# A nanobody against a bacterial sorting domain

A phenylalanine on a β-strand stood at the centre of this binding site, flanked by acidic side chains and followed by a proline–asparagine–proline loop. It belonged to the target, a secretion system C-terminal sorting domain-containing protein from Cytophagia. All structures and binding effects described here were computed, not measured.

Target sequence: MFAAFSVSAQTQALANRTSTDPNEKLKVEIFPNPTSDFLNIDLSNLNLKKPQLEIRSIIGTKMAVNVEDNGPKKYKVDVQSFPRGYYLVLVRDDRSKFQQTVRFSKK

Starting nanobody: QVQLVESGGGLVQAGGSLRLSCAVSGRTFSKLVEGWFRQAPGKEREFVAGIYVKFGVEYVADSAKGRFTISRDNAKNSVYLQMDSLKPEDTALYYCAARTPGEDVDDDSADSYHYWGQGTQVTVSS

The two are predicted to dock like this:
């Protein structure tokens, strides 16, 4: 209910947010969820050119994080210092007109 | 469609080890998230460990950290749960489960998994 990016309407027909679309849209994948230490982000099913990633708290505050590039289209985020709660992974690529937000839980 | 067959359960003394196997039918193995769950009599099904097969990224529940290891063998379409330093509290029916990747799922929740094996019994005697 943090509507910052969770407007149900989507630009890339696909992209907007709740990516679990019955049309089998391409999706940002994360693992594990919930997580305590690290979050892995897999973009390899997406045809992205120059993706940009942000992590924000559920209320929209941008988190200062170290995002490790961990192979082709695979990223690892250290969340060990995050307070317990819900967070958002924002993936944007202006070149492919892609934007997607995925929620995860820090425990 | 995915079918899962567990094996490797049995009776073992406390402090001992067992290795559970989950054989996965079908060519979608590398696209799965695999999980191991267990259920002791009178208790709810509990997450033990999971693996994102595509990248080999594993995670283990707190109750099993340091004792249990999950791994994969892509050539055999199989996932393994190595259980060391077993305790009587580990006695349970162990299930292999699988789901396809997707957002807004809880990897430690049984409700997030679509495919289930029939279970293999692990009994740890004191």
């Amino acid at each position: 209910m943090f509507a910052a990016f969770s407007v149900s309407a989507q630009t890339q027909a696909l992209a907007n947010r709740t990516s679990t679309d019955p049309n089998e849209k391409l999706k940002v994948e994360i693992f594990p969820n919930p997580t305590s230490d690290f979050l892995n982000i897999d973009l390899s099913n997406l045809n992205l050119k120059k993706p940009q990633l942000e992590i924000r708290s559920i209320i929209g505050t941008k988190m200062a994080v170290n995002v490790e590039d961990n192979g082709p289209k695979k990223y690892k985020v250290d969340v060990q210092s995050f307070p317990r709660g819900y967070y958002l992974v924002l993936v944007r690529d202006d070149r492919s007109k892609f934007q997607q937000t995925v929620r995860f839980s820090k425990k | 469609q995915v079918q899962l067959v567990e094996s490797g359960g049995g009776l073992v003394q406390a402090g001992g080890s067992l290795r559970l196997s989950c054989a996965v039918s079908g060519r979608t193995f590398s696209k799965l998230v695999e999980g191991w769950f267990r259920q002791a009599p009178g208790k709810e099904r509990e997450f033990v460990a999971g693996i994102y097969v595509k990248f080999g990224v594993e995670y283990v529940a707190d109750s099993a950290k340091g004792r249990f290891t999950i791994s994969r063998d892509n050539a055999k379409n199989s996932v393994y749960l190595q259980m060391d330093s077993l305790k009587p509290e580990d006695t349970a029916l162990y299930y292999c489960a699988a789901r396809t990747p997707g957002e807004d799922v809880d990897d430690d929740s049984a409700d997030s998994y679509h495919y289930w094996g029939q279970g293999t019994q692990v009994t740890v005697s004191s």

Residues are numbered sequentially along each chain, not by an antibody scheme. At the start, the nanobody's Val33, Tyr52, Val57, Tyr59 and Asp107 surrounded that phenylalanine, the target's Phe31. Each trial was built on, and compared with, the best design so far, called the incumbent.

## CDR2 and the target's strands

In trial 1, Ile51Leu/Tyr52Phe was predicted to impair binding severely, and no reliable complex emerged. Ile51 had only grazed the target's Phe31, whereas Tyr52 lay against it and hydrogen-bonded to the target's Asp42. Phenylalanine lacks the hydroxyl for that bond, a plausible cause, although the replacements were not separated.

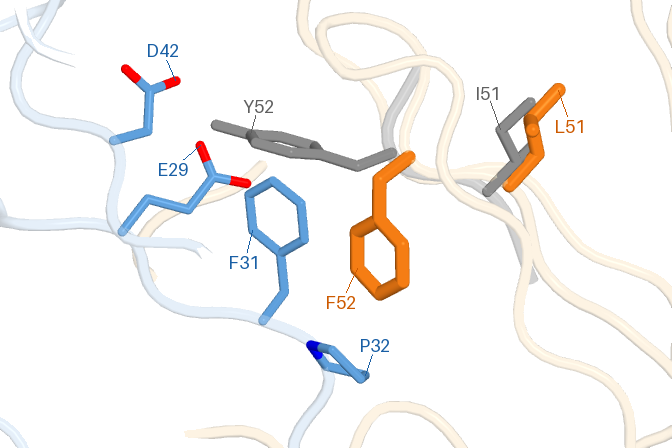
Ile51Leu/Tyr52Phe near target Phe31 and Asp42, with old side chains gray, new ones orange and target residues blue. These views use one predicted model apiece and draw its polar contacts as dashes; some don't hold up in repeat predictions, and the text doesn't count them.

Trial 2, Val57Leu, raised predicted affinity and became the incumbent. Both side chains rested on the target's Phe31 and Asn40, so the longer leucine probably filled the same space more snugly.

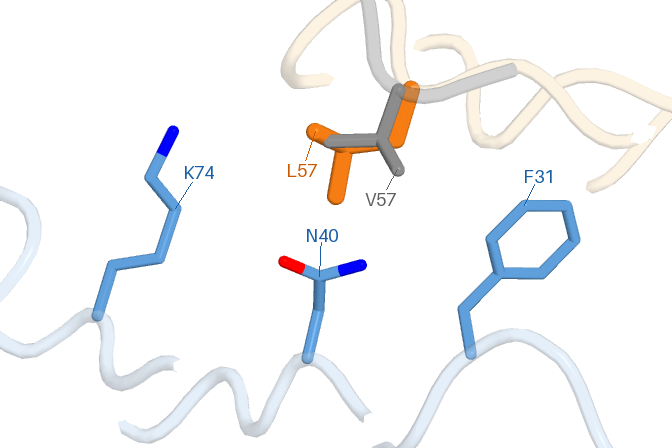
Val57Leu beside target Phe31, Asn40 and Lys74.

With Phe55Asn/Asp108Asn in trial 3, predicted affinity fell sharply and the binding mode became uncertain. Phe55 had covered the target's Asp42 and Lys74, and Asp108 had touched its Pro34. A small amide may be a poor substitute for a ring spanning those side chains, but either replacement could have contributed.

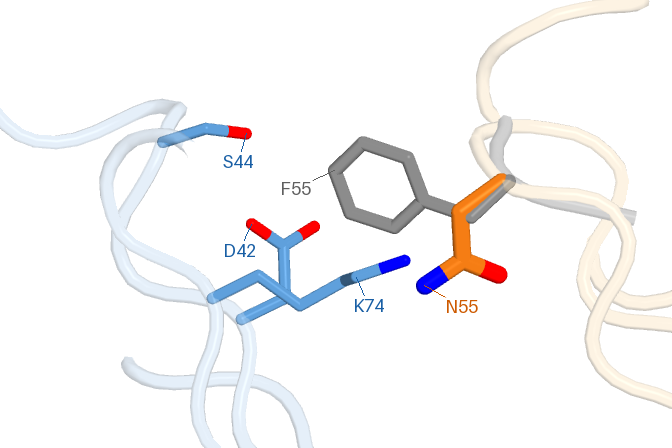
Phe55Asn, overlaid on the incumbent's pose, with target Asp42 and Lys74.

## The two flanks of the central phenylalanine

Pro101Arg, in trial 4, was predicted to be strongly deleterious, leaving no dependable pose. This CDR3 proline had leaned on the target's Glu29. Arginine would seem to suit an acidic neighbour, so the contacts did not explain the result; the loop may have missed proline's rigidity in this background.

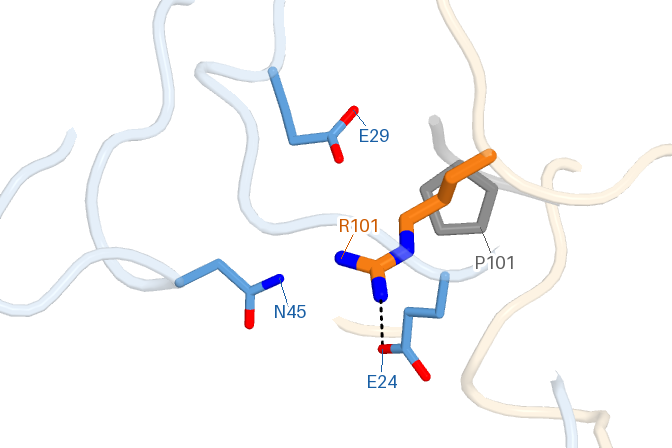
Pro101Arg near target Glu24, Glu29 and Asn45.

Trial 5 introduced Gly50Pro/Tyr59Pro, and predicted affinity was far lower, with no credible docking. Gly50 had lain at the edge of the target's Phe31, while Tyr59 contacted its Phe31 and Pro32 and hydrogen-bonded to its Lys107. Besides removing that ring, the prolines may have distorted the backbone supporting CDR2.

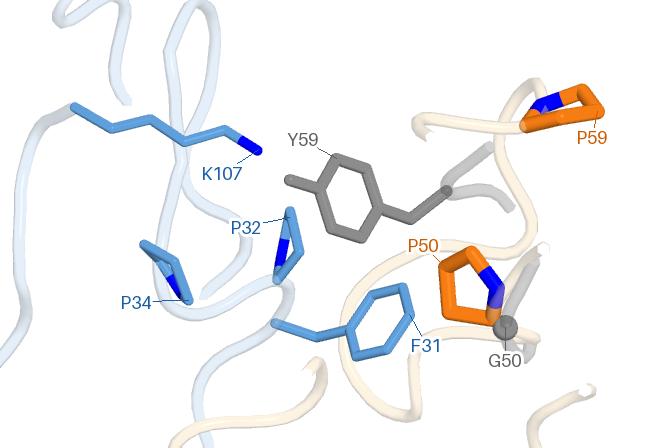
Gly50Pro/Tyr59Pro, overlaid on the incumbent's pose, with target Phe31, Pro32 and Lys107.

Arg99Leu/Asp106Arg, in trial 6, was predicted to impair binding greatly, and the nanobody could not be placed with confidence. Leucine could not keep Arg99's salt bridge to the target's Glu29. Asp106 had only brushed the target's Asn33 and Pro34, but reversing its charge might also have unsettled CDR3.

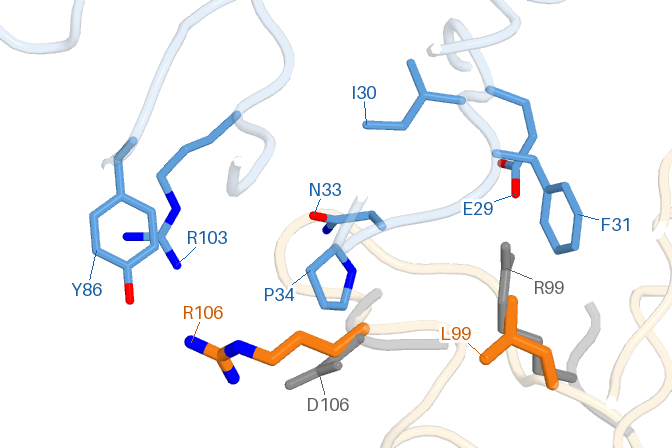
Arg99Leu/Asp106Arg, overlaid on the incumbent's pose, with target Glu29, Asn33 and Pro34.

In trial 7, Tyr52Ile/Phe55Leu lowered predicted affinity steeply and gave no trustworthy complex. The two rings had together covered the target's Glu29, Phe31, Asp42 and Lys74. Aliphatic side chains preserved hydrophobicity but offered neither flat faces nor a hydrogen bond to Asp42, which may explain the loss.

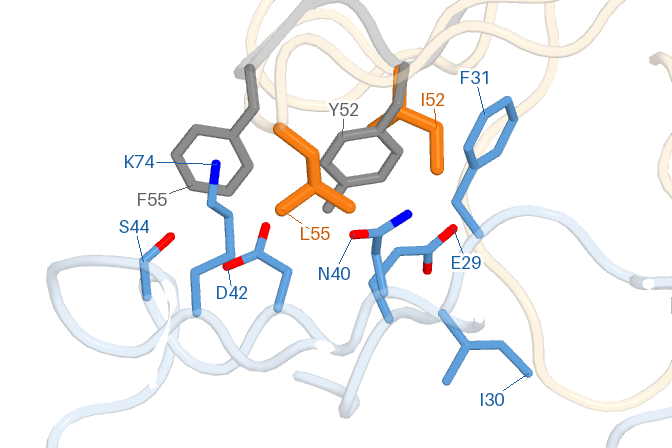
Tyr52Ile/Phe55Leu, overlaid on the incumbent's pose, with target Phe31, Asp42 and Lys74.

Tyr52Phe/Arg99Leu, in trial 8, was predicted to be highly deleterious, and its pose was unresolved. The pair removed the hydroxyl bonded to the target's Asp42 and the charge paired with its Glu29. Leaving both carboxylates without these partners was probably costly, though their shares were unknown.

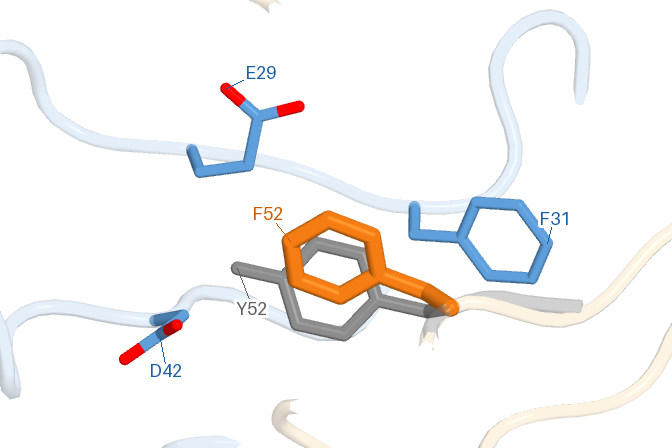
Tyr52Phe, overlaid on the incumbent's pose, with target Glu29, Phe31 and Asp42.

## CDR3 and the target's asparagine loop

Trial 9 made the single replacement Asp107Val, and predicted affinity dropped steeply, with no settled binding mode. Asp107 had touched the target's Phe31 and bonded to the backbone of its Asn33 through both side chain and main chain. Valine cannot make the side-chain bond, and its branching may have disfavoured the local backbone shape.

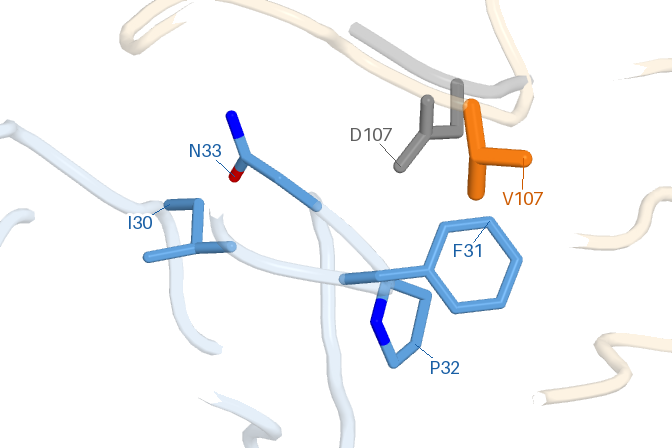
Asp107Val, overlaid on the incumbent's pose, with target Phe31 and Asn33.

For Phe55Leu/Asp107Leu in trial 10, predicted affinity was much lower, and no convincing complex formed. The variant gave up the ring over the target's Asp42 and Lys74 along with the carboxylate beside its Asn33. Given trial 9, the nonpolar residue at position 107 might have been enough to account for this.

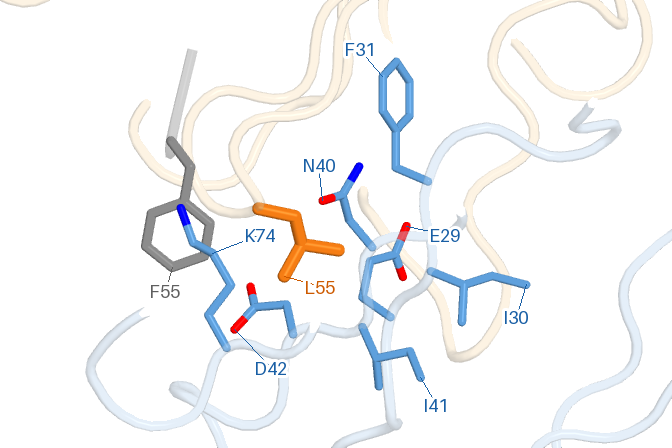
Phe55Leu, overlaid on the incumbent's pose, with target Asp42 and Lys74.

Asp106Gln, in trial 11, was predicted to be about neutral and was not kept. Like aspartate, glutamine only skimmed the target's Asn33 and Pro34. Elsewhere, the nanobody's Lys65 and Asp104 gained salt bridges to the target's Asp37 and Arg103, respectively, while its Tyr52 and Arg99 lost contact with the target's Glu29. These changes may have cancelled out.

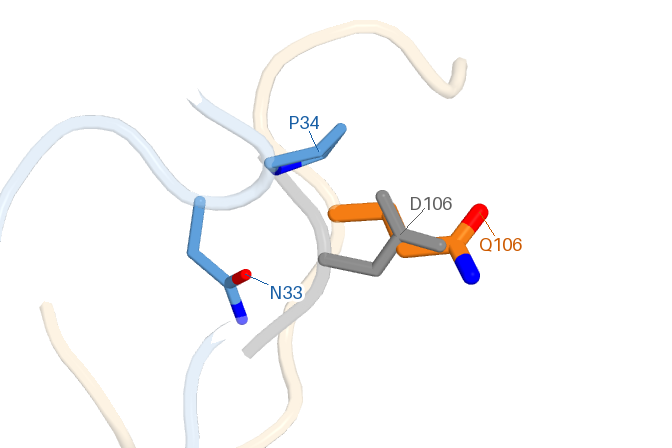
Asp106Gln beside target Asn33 and Pro34.

## The strand face and its rim

Trial 12 combined Leu57Trp/Pro101Arg, giving far higher predicted affinity and a new incumbent. Tryptophan kept leucine's contacts with the target's Phe31 and Asn40 and extended across its Ile41, Asp42 and Lys74. Arg101 hardly met the target's Glu29, and Arg99 lost its salt bridge there, while the nanobody's Lys65 paired with the target's Asp37. Only Trp57 distinguished this design from that of trial 4, so the broad indole appeared to drive the gain, at least alongside Arg101.

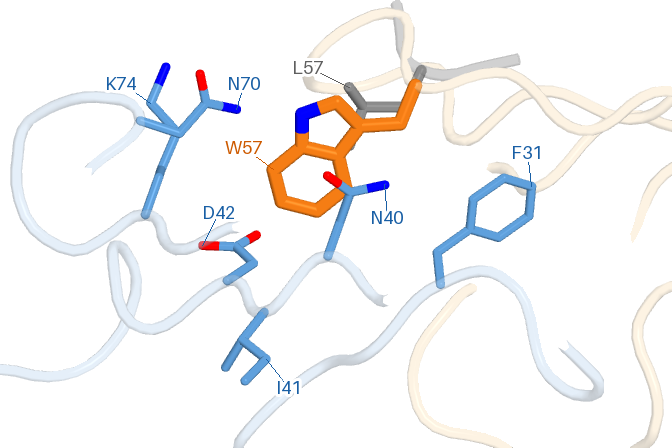
Leu57Trp with target Phe31, Asn40, Ile41, Asp42 and Lys74.

Tyr59Trp/Asp108Gly, in trial 13, was predicted to impair binding markedly, and the pose shifted. Trp59 still met the target's Phe31 and Pro32 but lacked tyrosine's hydrogen bond to its Lys107. Gly108 made no lasting contact, whereas aspartate had touched the target's Pro34 and paired with that same lysine. The nanobody's Tyr52 also left the target's Glu29, and its Asp107 left Phe31. Losing both links to the lysine may have loosened this edge.

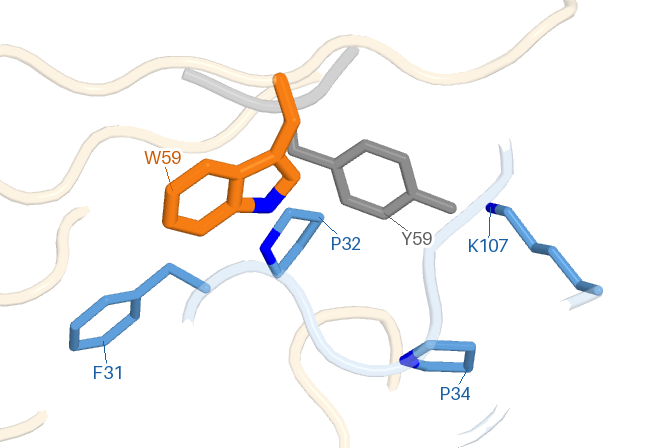
Tyr59Trp with target Phe31, Pro32 and Lys107.

With Asp106Gln/Asp108Asn in trial 14, predicted affinity rose, and the variant became the incumbent. Previously peripheral, position 106 now lay against the target's Glu29 and Ile30, hydrogen-bonding to the backbone of its Val28 and Ile30 and, through the main chain, to its Asn33. Asn108 gave up aspartate's contacts with the target's Pro34 and Lys107 and took over the backbone-to-backbone bond to Asn33 from Asp107, which also left the target's Phe31.

Salt bridges formed from the nanobody's Asp62 and Arg101 to the target's Lys107 and Asp42, respectively, while the one from Lys65 disappeared. Neutral amides may have let CDR3 settle along the strand edge. Neither replacement was tested alone in this background, so the credit belonged to the pair.

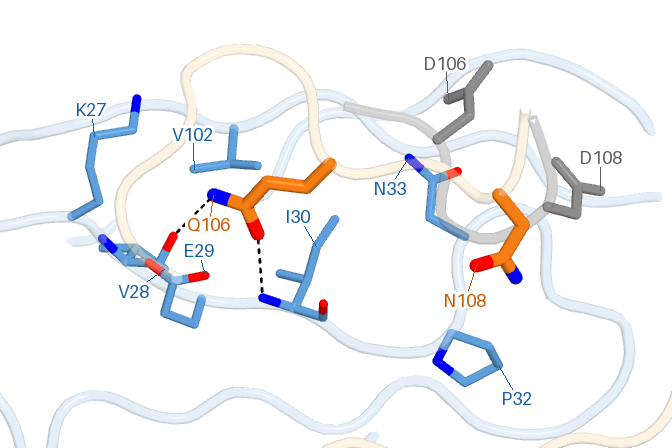
Asp106Gln/Asp108Asn, with the old binder overlaid on the new pose, beside target Val28, Glu29, Ile30 and Asn33.

In trial 15, Tyr52Ser/Asp107Arg was predicted to be severely deleterious, with no well-defined complex. Serine was probably too short to replace tyrosine across the target's Glu29, Phe31 and Asp42. Arginine also put a long, positive side chain where Asp107 had nestled against the target's Asn33.

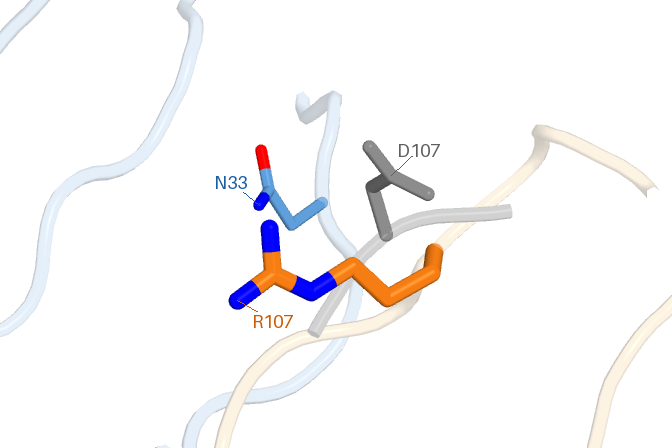
Asp107Arg, overlaid on the incumbent's pose, with target Asn33.

Trial 16, Trp57His/Gly102Tyr, sent predicted affinity far lower and yielded no reliable pose. Histidine offered less surface for the target patch between Phe31 and Lys74. Gly102 had bonded through its backbone to the target's Glu29, an approach that a bulky tyrosine might obstruct. Either could have been responsible.

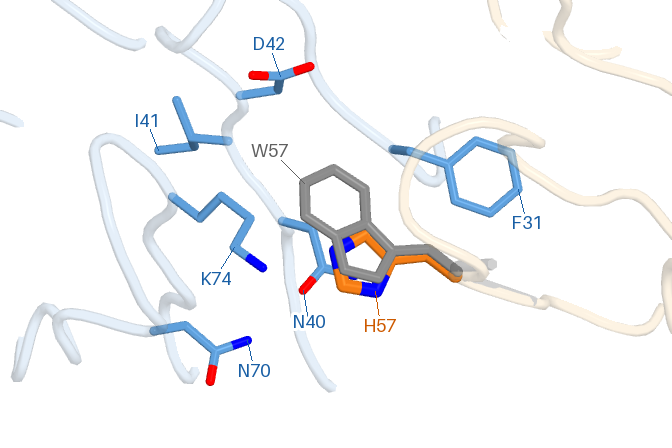
Trp57His, overlaid on the incumbent's pose, with target Phe31, Asn40, Asp42 and Lys74.

## The assembled interface

The best design came from trial 14 and carried Val57Trp/Pro101Arg/Asp106Gln/Asp108Asn relative to the start. Its predicted affinity was far higher than the starting nanobody's, and its interface was modelled with confidence.

Final nanobody: QVQLVESGGGLVQAGGSLRLSCAVSGRTFSKLVEGWFRQAPGKEREFVAGIYVKFGWEYVADSAKGRFTISRDNAKNSVYLQMDSLKPEDTALYYCAARTRGEDVQDNSADSYHYWGQGTQVTVSS

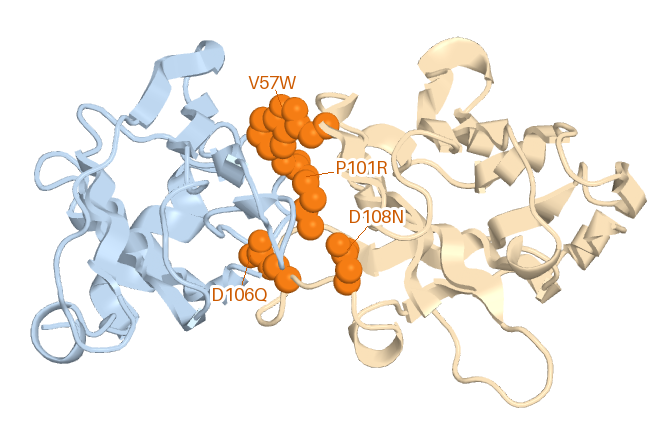
The final complex, with the target pale blue, the nanobody pale orange and side chains differing from the start as orange spheres.

The predictions favored an aromatic CDR2 surface over the target's Phe31 and the neighbouring strand. Position 57 did best with a large hydrophobic side chain, tryptophan. Tyr52 and Tyr59 supplied rings with hydroxyls for the target's Asp42 and Lys107, and Phe55 covered its Asp42 and Lys74, although these three were only ever replaced alongside other residues.

In CDR3, the predictions favored polar recognition: Gly102 next to the target's Glu29, Gln106 and Asn108 together along its backbone, and aspartate at 107. Arg101 reached the target's Glu24 and Asp42 in the final design but was tolerated only in designs with Trp57. The changes to avoid, on this computed and often paired evidence, were shrinking the CDR2 rings, putting prolines at 50 and 59, leucine at 99 or bulk at 102, making position 107 nonpolar or basic, and leaving the target's Asp42 or Lys107 without polar partners.